Antibody Fv substitutions against a Comamonadaceae FHA domain-containing protein

An arginine on one of the target's strands lies at the heart of this site, surrounded by the antibody's light-chain loops. Near it are acidic side chains, glycine-containing loops and a small hydrophobic patch. The target is an FHA domain-containing protein from Comamonadaceae, possibly just one domain of it. Every structure and outcome here comes from computation, and nothing has been measured.

Target sequence: MDYEKTMLFKPGMALPKIANSRPAPLTPAAPLQADVKVLSGAAAGRQVSLVKVVTTIGKPGVAVASITKRHHGFVLAHVEGDEKPVLNGESITDVPVTLKDGDRIEVVGTTMLFIQR

Starting Fv: VH: DVQLQESGPSLVKPSQTLSLTCSVTGDSIRSNAWSWIRKFPGNRLEYMGYVYNAENPFYNPSLKSRISITRDTSKNQYYLDLNSVTTEDTATYYCANRISFYWGQGTLVTVSA VL: DIVLTQSPATLSVTPGNSVSLSCRASQSIYNQLHWYQQKSHESPRLLIKYADRLHSGIPSRFSGSGSGTDFTLSINSVETEDFGMYFCQQLFSHPYTFGGGTKLEIK

Predicted structure:
Amino acid sequence: MDYEKTMLFKPGMALPKIANSRPAPLTPAAPLQADVKVLSGAAAGRQVSLVKVVTTIGKPGVAVASITKRHHGFVLAHVEGDEKPVLNGESITDVPVTLKDGDRIEVVGTTMLFIQR
Amino acid sequence: DVQLQESGPSLVKPSQTLSLTCSVTGDSIRSNAWSWIRKFPGNRLEYMGYVYNAENPFYNPSLKSRISITRDTSKNQYYLDLNSVTTEDTATYYCANRISFYWGQGTLVTVSA
Amino acid sequence: DIVLTQSPATLSVTPGNSVSLSCRASQSIYNQLHWYQQKSHESPRLLIKYADRLHSGIPSRFSGSGSGTDFTLSINSVETEDFGMYFCQQLFSHPYTFGGGTKLEIK
């Protein structure tokens, strides 16, 4: 939702008639909540809440991915290394991808489940 | 397209080591994790384990220290070694990628005296 | 280990009819379940991935549903080439495990 950064009103808009007229009928979206559950390796079973704007996953110097919290969802992107993240069995490209609940992510051989509520 | 092909002996004696090779074409084995799966008489399937790299193999606890899965990236091959076999290890052995999207044709290995 | 219980063990059907095959997990596996078909003397063939996603090249008469612990493979209007074994596999927790299979046979 980009309107919160920029308040755009048409000229001549009467506040008494359409006061608080925003791209309607928008209410503030509920806070996005999601976790990453580790499915493999020594950390299997660990579940981490995605509370930061950017969460990094991987092994520095080998391969790193990011999950970025946006207004419209969570976005997976490749950050570093020759191995791109694998999403549901297929390597992503250099184009970031919006995650869906139940998506399976692999980074440096570690598998994780994206859970969005 | 990725293709996997098993090779190795079809008959192994009890107490010996069963050694199989999976040859992969159409992709490099460096970039994925590769597994062995077996199917027993009676249609029971068992995921034996996988190799990603030397630091990150996984072995099914049911096989304990009897199993080793290794790879040779220069040959684009990966291997199964199963030690101390018994007749209960008689099965069709498949190579497959870790998430089982691609399967080899399978090879029957019989363990008998 | 996560146990997958497939039912029925055998399902007899007349071609043209529709069927549903069940797979139940001993604990939640979210959507981390695949369905395979295996015909005699062939390797398994992936049909459905991640519970409900049809694999490329698989006929649309196959579909999957469910999440958590209860999963269903549906075949709308069974064809003669559909007879054989069907397996589910969980990919949520190691070791990955398979169901015992359902044999689909001609009635």
């Amino acid at each position: 939702m980009d309107y919160e950064k920029t308040m755009l009103f048409k000229p001549g808009m009467a506040l008494p008639k359409i006061a608080n007229s925003r791209p309607a009928p928008l209410t503030p979206a509920a806070p996005l909540q999601a976790d990453v559950k580790v499915l493999s390796g020594a950390a299997a079973g660990r579940q981490v809440s995605l509370v930061k704007v950017v969460t990094t996953i991987g092994k520095p110097g080998v391969a790193v991915a990011s999950i970025t919290k946006r207004h419209h969802g969570f976005v997976l992107a490749h950050v570093e290394g020759d191995e791109k993240p694998v999403l549901n069995g297929e390597s992503i490209t250099d184009v970031p991808v919006t995650l869906k609940d139940g998506d399976r992510i692999e980074v440096v051989g570690t598998t994780m489940l994206f859970i969005q509520r | 397209d990725v293709q996997l092909q098993e090779s190795g002996p079809s008959l192994v004696k009890p107490s010996q080591t069963l050694s199989l090779t999976c040859s992969v074409t159409g992709d490099s084995i460096r970039s994925n994790a590769w597994s062995w799966i077996r199917k027993f008489p009676g249609n029971r399937l068992e995921y034996m384990g996988y190799v990603y790299n030397a630091e990150n193999p996984f072995y099914n606890p049911s096989l304990k220290s009897r199993i080793s899965i290794t790879r040779d990236t220069s040959k684009n091959q990966y291997y199964l070694d199963l030690n101390s076999v018994t007749t209960e290890d008689t099965a069709t052995y498949y190579c497959a990628n870790r998430i089982s999207f691609y399967w080899g044709q399978g090879t029957l290995v019989t363990v008998s005296a | 280990d996560i146990v997958l219980t497939q039912s029925p063990a055998t399902l007899s059907v007349t071609p043209g009819n529709s069927v549903s095959l069940s797979c139940r997990a001993s604990q939640s596996i979210y959507n981390q379940l695949h369905w395979y078909q295996q015909k005699s003397h062939e390797s398994p063939r992936l049909l459905i991935k991640y519970a409900d996603r049809l694999h490329s090249g698989i006929p649309s008469r196959f579909s999957g549903s469910g999440s958590g612990t209860d999963f269903t493979l549906s075949i709308n209007s069974v064809e003669t080439e559909d007879f054989g074994m069907y397996f589910c596999q969980q990919l949520f927790s190691h070791p990955y495990t398979f169901g015992g299979g359902t044999k689909l046979e001609i009635k």

Numbering runs sequentially along each chain and follows no antibody scheme. In the starting model, target R104 hydrogen bonds to light-chain Q32, Y96 and the backbone of L91, while light-chain Y50 rests against it. The heavy chain reaches target E83, G89, E106, V108 and G109. This design is the first running best.

The first variant is heavy-chain I99Q, in CDR-H3, where the isoleucine sits against target G89. It ranks lower than the starting design, which is kept. The glutamine still meets G89 and adds a hydrogen bond to target E106. That bond may not repay the cost of taking a polar amide out of water, so an extra contact need not mean a better interface.

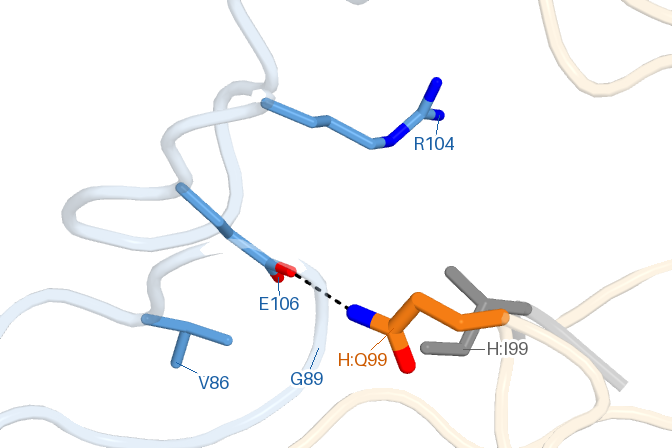
Heavy-chain I99Q near target G89, R104 and E106, with the old side chain in gray, the new one in orange and target residues in blue. Each close-up shows one of several predicted models, with close polar atoms joined by dashes; only those that persist from model to model count as bonds in the text.

Next door, heavy-chain R98 forms a salt bridge with target E106 and a hydrogen bond to the backbone of target G109. The substitution R98E reverses its charge. This is expected to reduce affinity greatly and is dropped. The model cannot place the variant with confidence. The likely cause is that a carboxylate now faces acidic E106, turning attraction into repulsion.

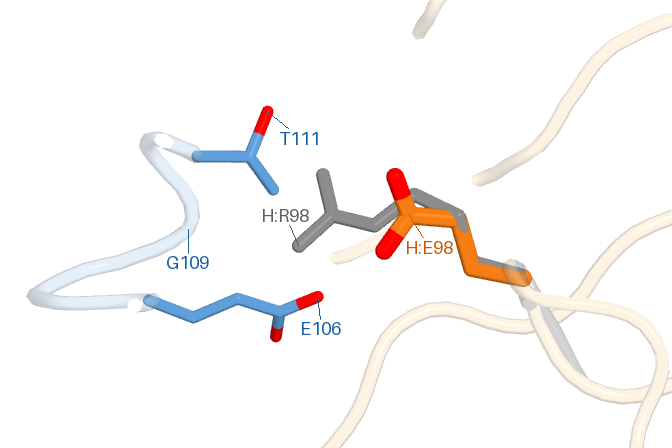
Heavy-chain R98E laid onto the earlier design's pose, with target E106, G109 and T111.

Another variant pairs heavy-chain R98E with I99S, changing both the arginine that engages target E106 and G109 and the isoleucine beside target G89. It ranks far lower than the running best. The Fv shifts: heavy-chain E98 forms a salt bridge with target R104 and a hydrogen bond to target T111, and heavy-chain S99 hydrogen bonds to R104. These new partners apparently do not make up for the original arrangement. R98E is already very costly alone, so the serine's share is unclear.

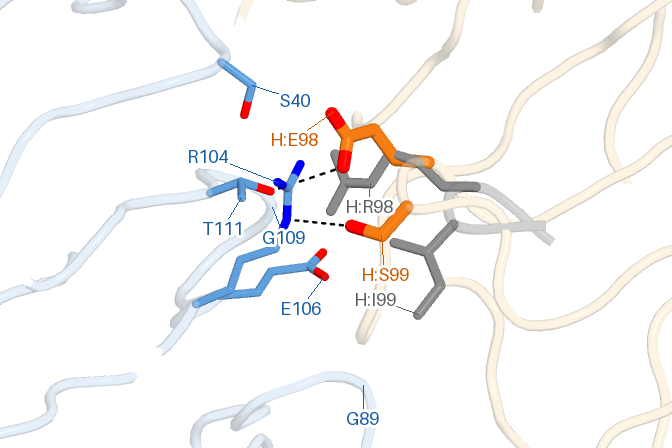
Heavy-chain R98E and I99S among target G89, R104, E106, G109 and T111.

In CDR-L1, light-chain N31 lies against target G102 and hydrogen bonds to its backbone. N31S puts a shorter polar side chain there. The substitution is predicted to be very harmful and is not kept. No reliable pose emerges. Serine may be too short to reach the backbone that the asparagine amide contacts, and glycine offers no side chain to bridge the gap.

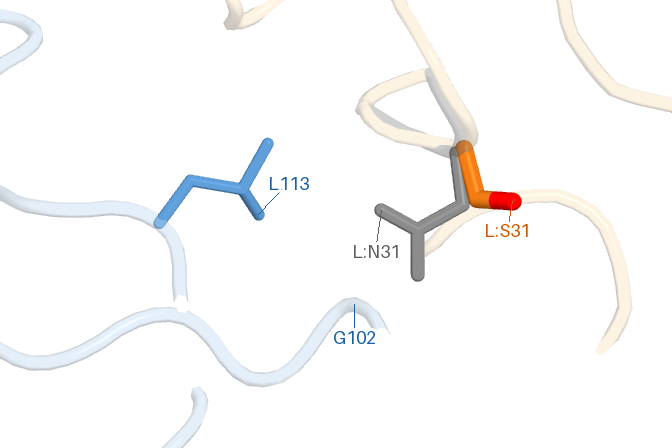
Light-chain N31S overlaid on the earlier design's pose, beside target G102 and L113.

Light-chain Y30F and Y96W come together. Y30, in CDR-L1, covers target L113 and I115, and Y96, in CDR-L3, hydrogen bonds to target R104. The pair ranks lower, so the starting design stands. F30 covers the same hydrophobic patch, whereas W96 only grazes R104. Elsewhere, light-chain F92 gains contact with target L113, and light-chain H94 with target S40. Losing the tyrosine hydroxyl's bond to R104 is the more plausible cost, although neither substitution is tested alone.

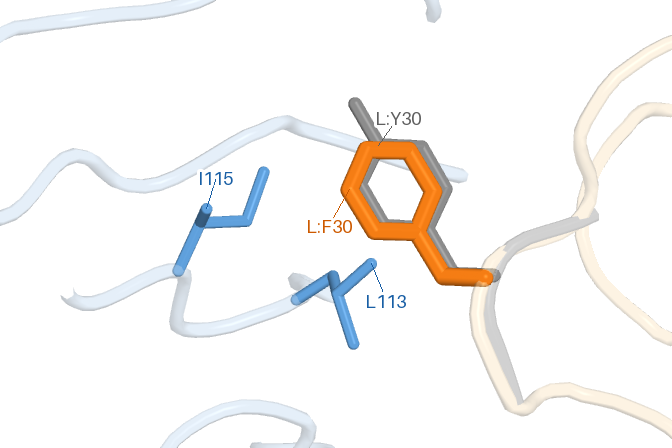
Light-chain Y30F with target L113 and I115.

Light-chain Q32V replaces a CDR-L1 glutamine that hydrogen bonds to target R104 and leans on target L113. It is expected to reduce affinity sharply, and the glutamine stays. The predicted complex is too uncertain for its contacts to be read. Valine could suit a leucine neighbor, but it is short, branched and unable to accept a side-chain hydrogen bond, which probably leaves R104 poorly served.

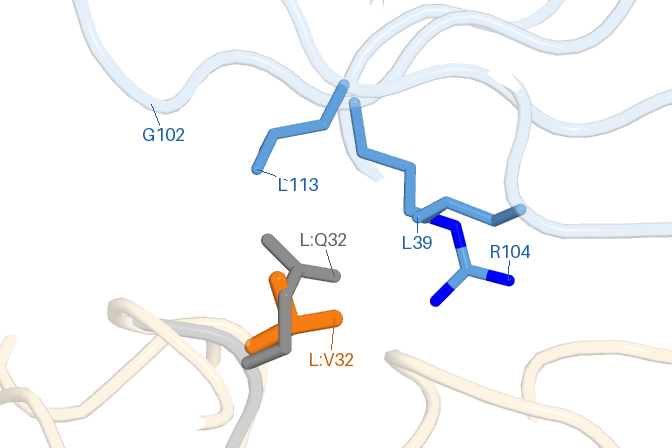
Light-chain Q32V with target L39, G102, R104 and L113.

Light-chain H94E alters a CDR-L3 position where the histidine only brushes target L39 and S40. This variant ranks higher and becomes the running best. The glutamate settles against S40, with no salt bridge seen. A closer fit to that loop may help, but so modest a contact does not fully explain the gain.

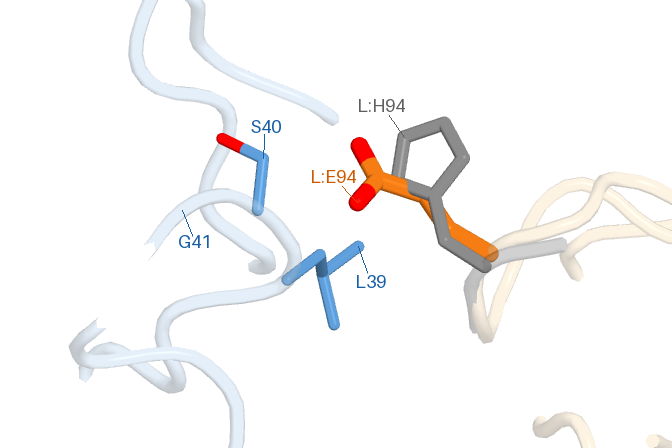
Light-chain H94E beside target L39, S40 and G41.

With light-chain E94 carried forward, the next variant adds light-chain Y30R and Y50W. Y30 lies on target L113 and I115, while Y50, in CDR-L2, lies on target N88 and R104. The combination is predicted to be strongly harmful and is discarded. It yields no trustworthy pose. Arginine would bring charge onto a hydrophobic patch, and tryptophan might crowd N88 and R104. Either or both could be responsible.

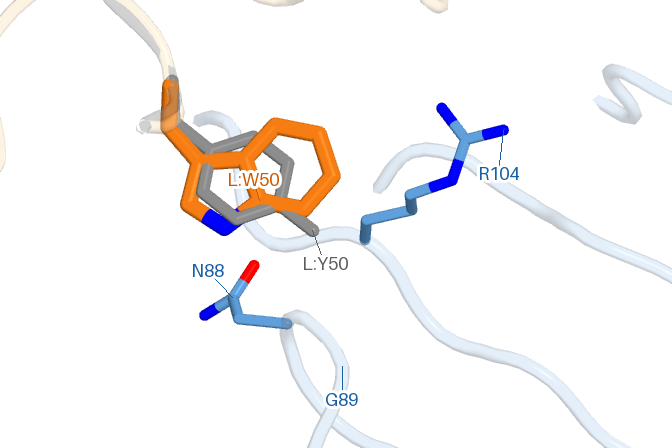
Light-chain Y50W laid onto the earlier design's pose, with target N88, G89 and R104.

Light-chain N31S is now tried on the E94 background, again replacing the asparagine that touches target G102 and bonds to its backbone. It ranks far below the running best. This time the model gives a shifted pose, in which the serine has no consistent contact with the target. Agreement across both backgrounds suggests that the asparagine's reach helps hold CDR-L1 in place.

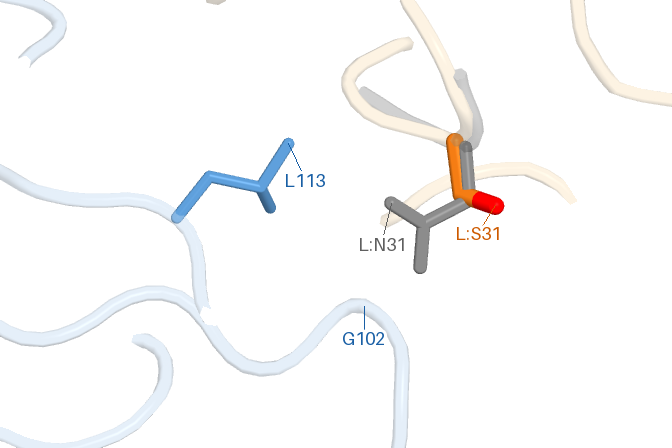
Light-chain N31S with target G102 and L113.

In the running best, light-chain Q32 hydrogen bonds to the target G102 backbone as well as to target R104, and it still touches target L113. Q32E keeps the shape but exchanges the amide for a carboxylate. The change is expected to reduce affinity greatly and is set aside. The Fv cannot be placed confidently. An acid near R104 looks attractive, but glutamate cannot donate a hydrogen bond to a backbone carbonyl and is costly to bury. Taken with the valine result, this points to a need for a neutral amide that both donates and accepts.

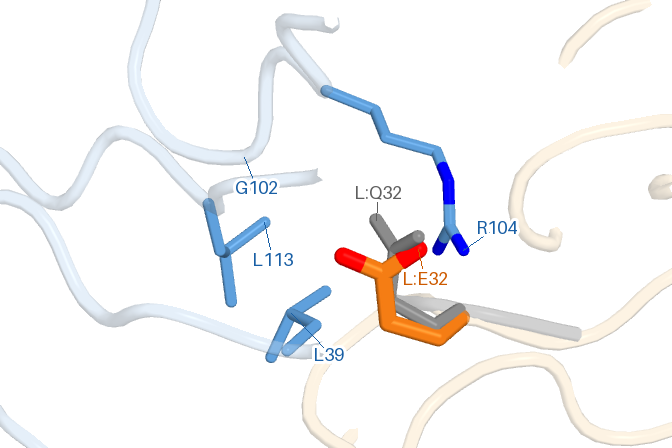
Light-chain Q32E superimposed on the earlier design's pose, with target L39, G102, R104 and L113.

Heavy-chain A33R is combined with light-chain Y50F. The alanine, in CDR-H1, has no stable target contact, and the tyrosine rests on target N88 and R104. Together they are expected to enhance affinity, and both join light-chain E94 in the running best. Heavy-chain R33 reaches target E106 and G109 and forms a salt bridge with E106, while light-chain F50 keeps the ring's contacts without the hydroxyl.

The surroundings adjust too. Heavy-chain R98 trades its hydrogen bond to the target G109 backbone for one to target T111 and comes near the like charge of target R104. Light-chain E94 loses its contact with target S40. The new salt bridge is an appealing reason for the net gain, but the effects of the two substitutions cannot be separated.

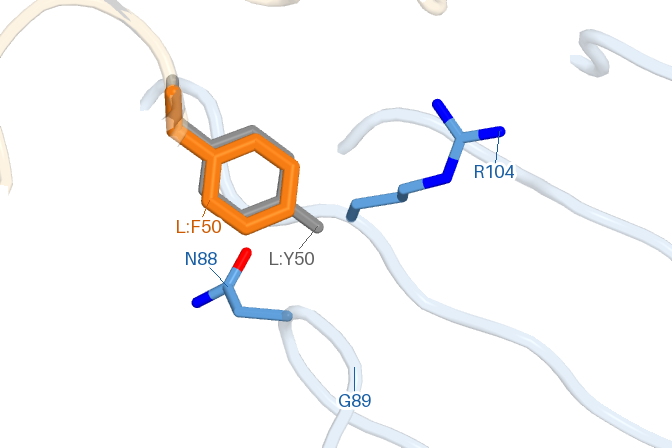
Light-chain Y50F with target N88, G89 and R104.

Light-chain N31H and Y96E follow, replacing the asparagine bonded to the target G102 backbone and the tyrosine bonded to target R104. The variant is predicted to be very harmful and is not retained. The pose moves. H31 still touches G102 but bonds to the backbone of target D101, and E96 finds no lasting partner. Heavy-chain R33 loses its salt bridge to target E106, and heavy-chain R98 its bond to target T111. Light-chain F92 exchanges target K37 for L113, and heavy-chain I99 regains contact with target G89. Disturbing the light chain seems to unsettle the heavy chain as well, though neither substitution can be singled out.

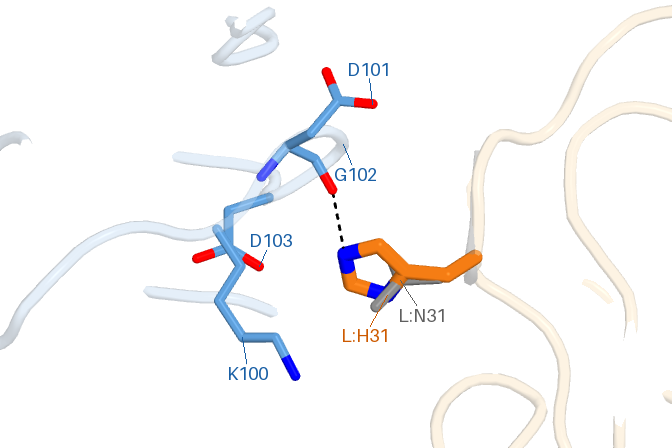
Light-chain N31H with the old binder laid onto the new pose, near target K100, D101, G102 and D103.

Heavy-chain Y52Q comes with light-chain Y96F. Heavy-chain Y52, in CDR-H2, hydrogen bonds to target E83 and the backbone of target G109 while resting on that glycine, and light-chain Y96 bonds to target R104. The pair ranks lower, and both tyrosines stay. Q52 makes only glancing contact with target E106 and G109, and F96 scarcely meets R104. Both positions give up hydrogen bonds, so either could account for the decline.

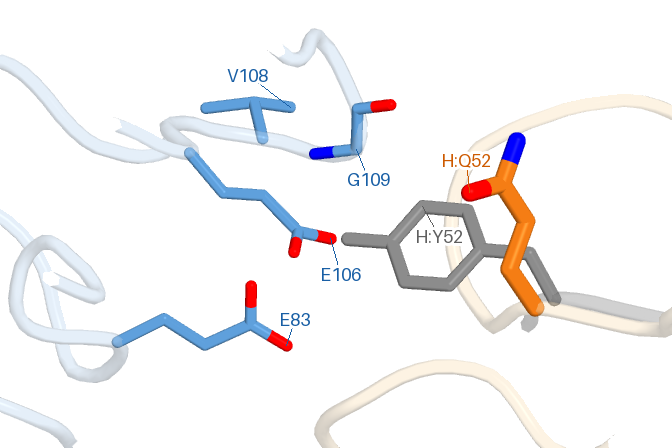
Heavy-chain Y52Q with target E83, E106, V108 and G109.

Light-chain R53L puts a leucine in CDR-L2 where arginine forms a salt bridge with target D103. It is expected to reduce affinity and is left out. The leucine makes no persistent target contact, although light-chain E94 returns to target S40. The loss most likely reflects the missing charge pair, which a shorter, nonpolar side chain cannot replace.

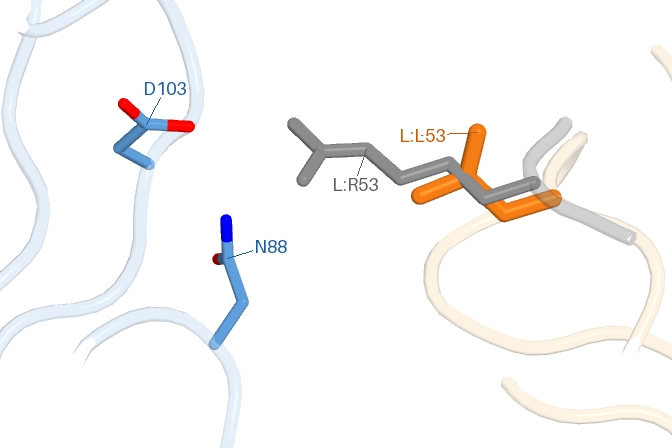
Light-chain R53L near target N88 and D103.

Heavy-chain R33H is paired with light-chain Q32E. The arginine touches target G109 and forms a salt bridge with target E106, and the glutamine engages target G102, R104 and L113. This variant ranks far lower, leaving the running best unchanged. No dependable pose is found. Histidine is shorter and mostly neutral, so it would probably serve E106 less well, but Q32E alone is severe on the earlier background and could explain the result.

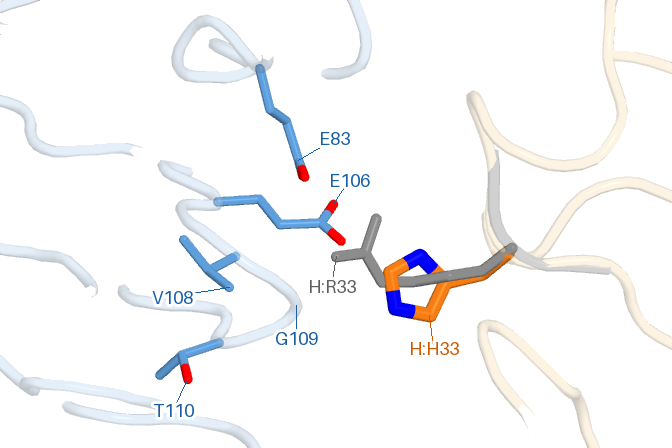
Heavy-chain R33H laid onto the earlier design's pose, with target E83, E106, V108, G109 and T110.

The best design overall carries heavy-chain A33R and light-chain Y50F and H94E. It ranks higher than the starting design, and its interface is predicted with confidence.

Final Fv: VH: DVQLQESGPSLVKPSQTLSLTCSVTGDSIRSNRWSWIRKFPGNRLEYMGYVYNAENPFYNPSLKSRISITRDTSKNQYYLDLNSVTTEDTATYYCANRISFYWGQGTLVTVSA VL: DIVLTQSPATLSVTPGNSVSLSCRASQSIYNQLHWYQQKSHESPRLLIKFADRLHSGIPSRFSGSGSGTDFTLSINSVETEDFGMYFCQQLFSEPYTFGGGTKLEIK

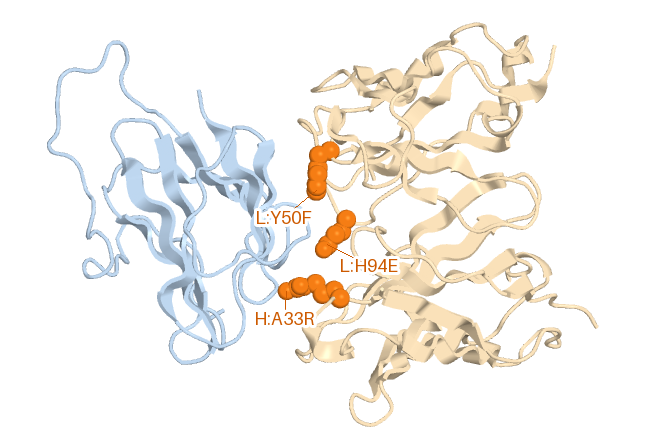
The whole final complex, with the target in pale blue, the binder in pale orange and the side chains that differ from the start as orange spheres.

The predictions favor neutral hydrogen-bonding side chains around target G102 and R104. Asparagine at light-chain 31 and glutamine at light-chain 32 have the firmest support. Tyrosine at light-chain 96 also appears preferred, as does tyrosine at heavy-chain 52 facing target E83 and G109, though both are tested only in paired variants. For the target's E106 and D103, the predictions favor arginines: heavy-chain 98, and probably heavy-chain 33, toward E106, and light-chain 53 toward D103.

Aromatic rings supply much of the modelled packing, with light-chain 30 on target L113 and I115 and light-chain 50 on target N88 and R104, where the hydroxyl seems dispensable. Light-chain F92 and heavy-chain F101 also make contact but are never varied. Glutamate is preferred to histidine at light-chain 94, for uncertain reasons. The predictions argue against an acid at heavy-chain 98 or light-chain 32, shorter side chains at light-chain 31 and 32, leucine at light-chain 53 and glutamine at heavy-chain 99. Despite its positive charge, target R104 appears best served by well-placed amide, hydroxyl and backbone oxygens, with a ring alongside.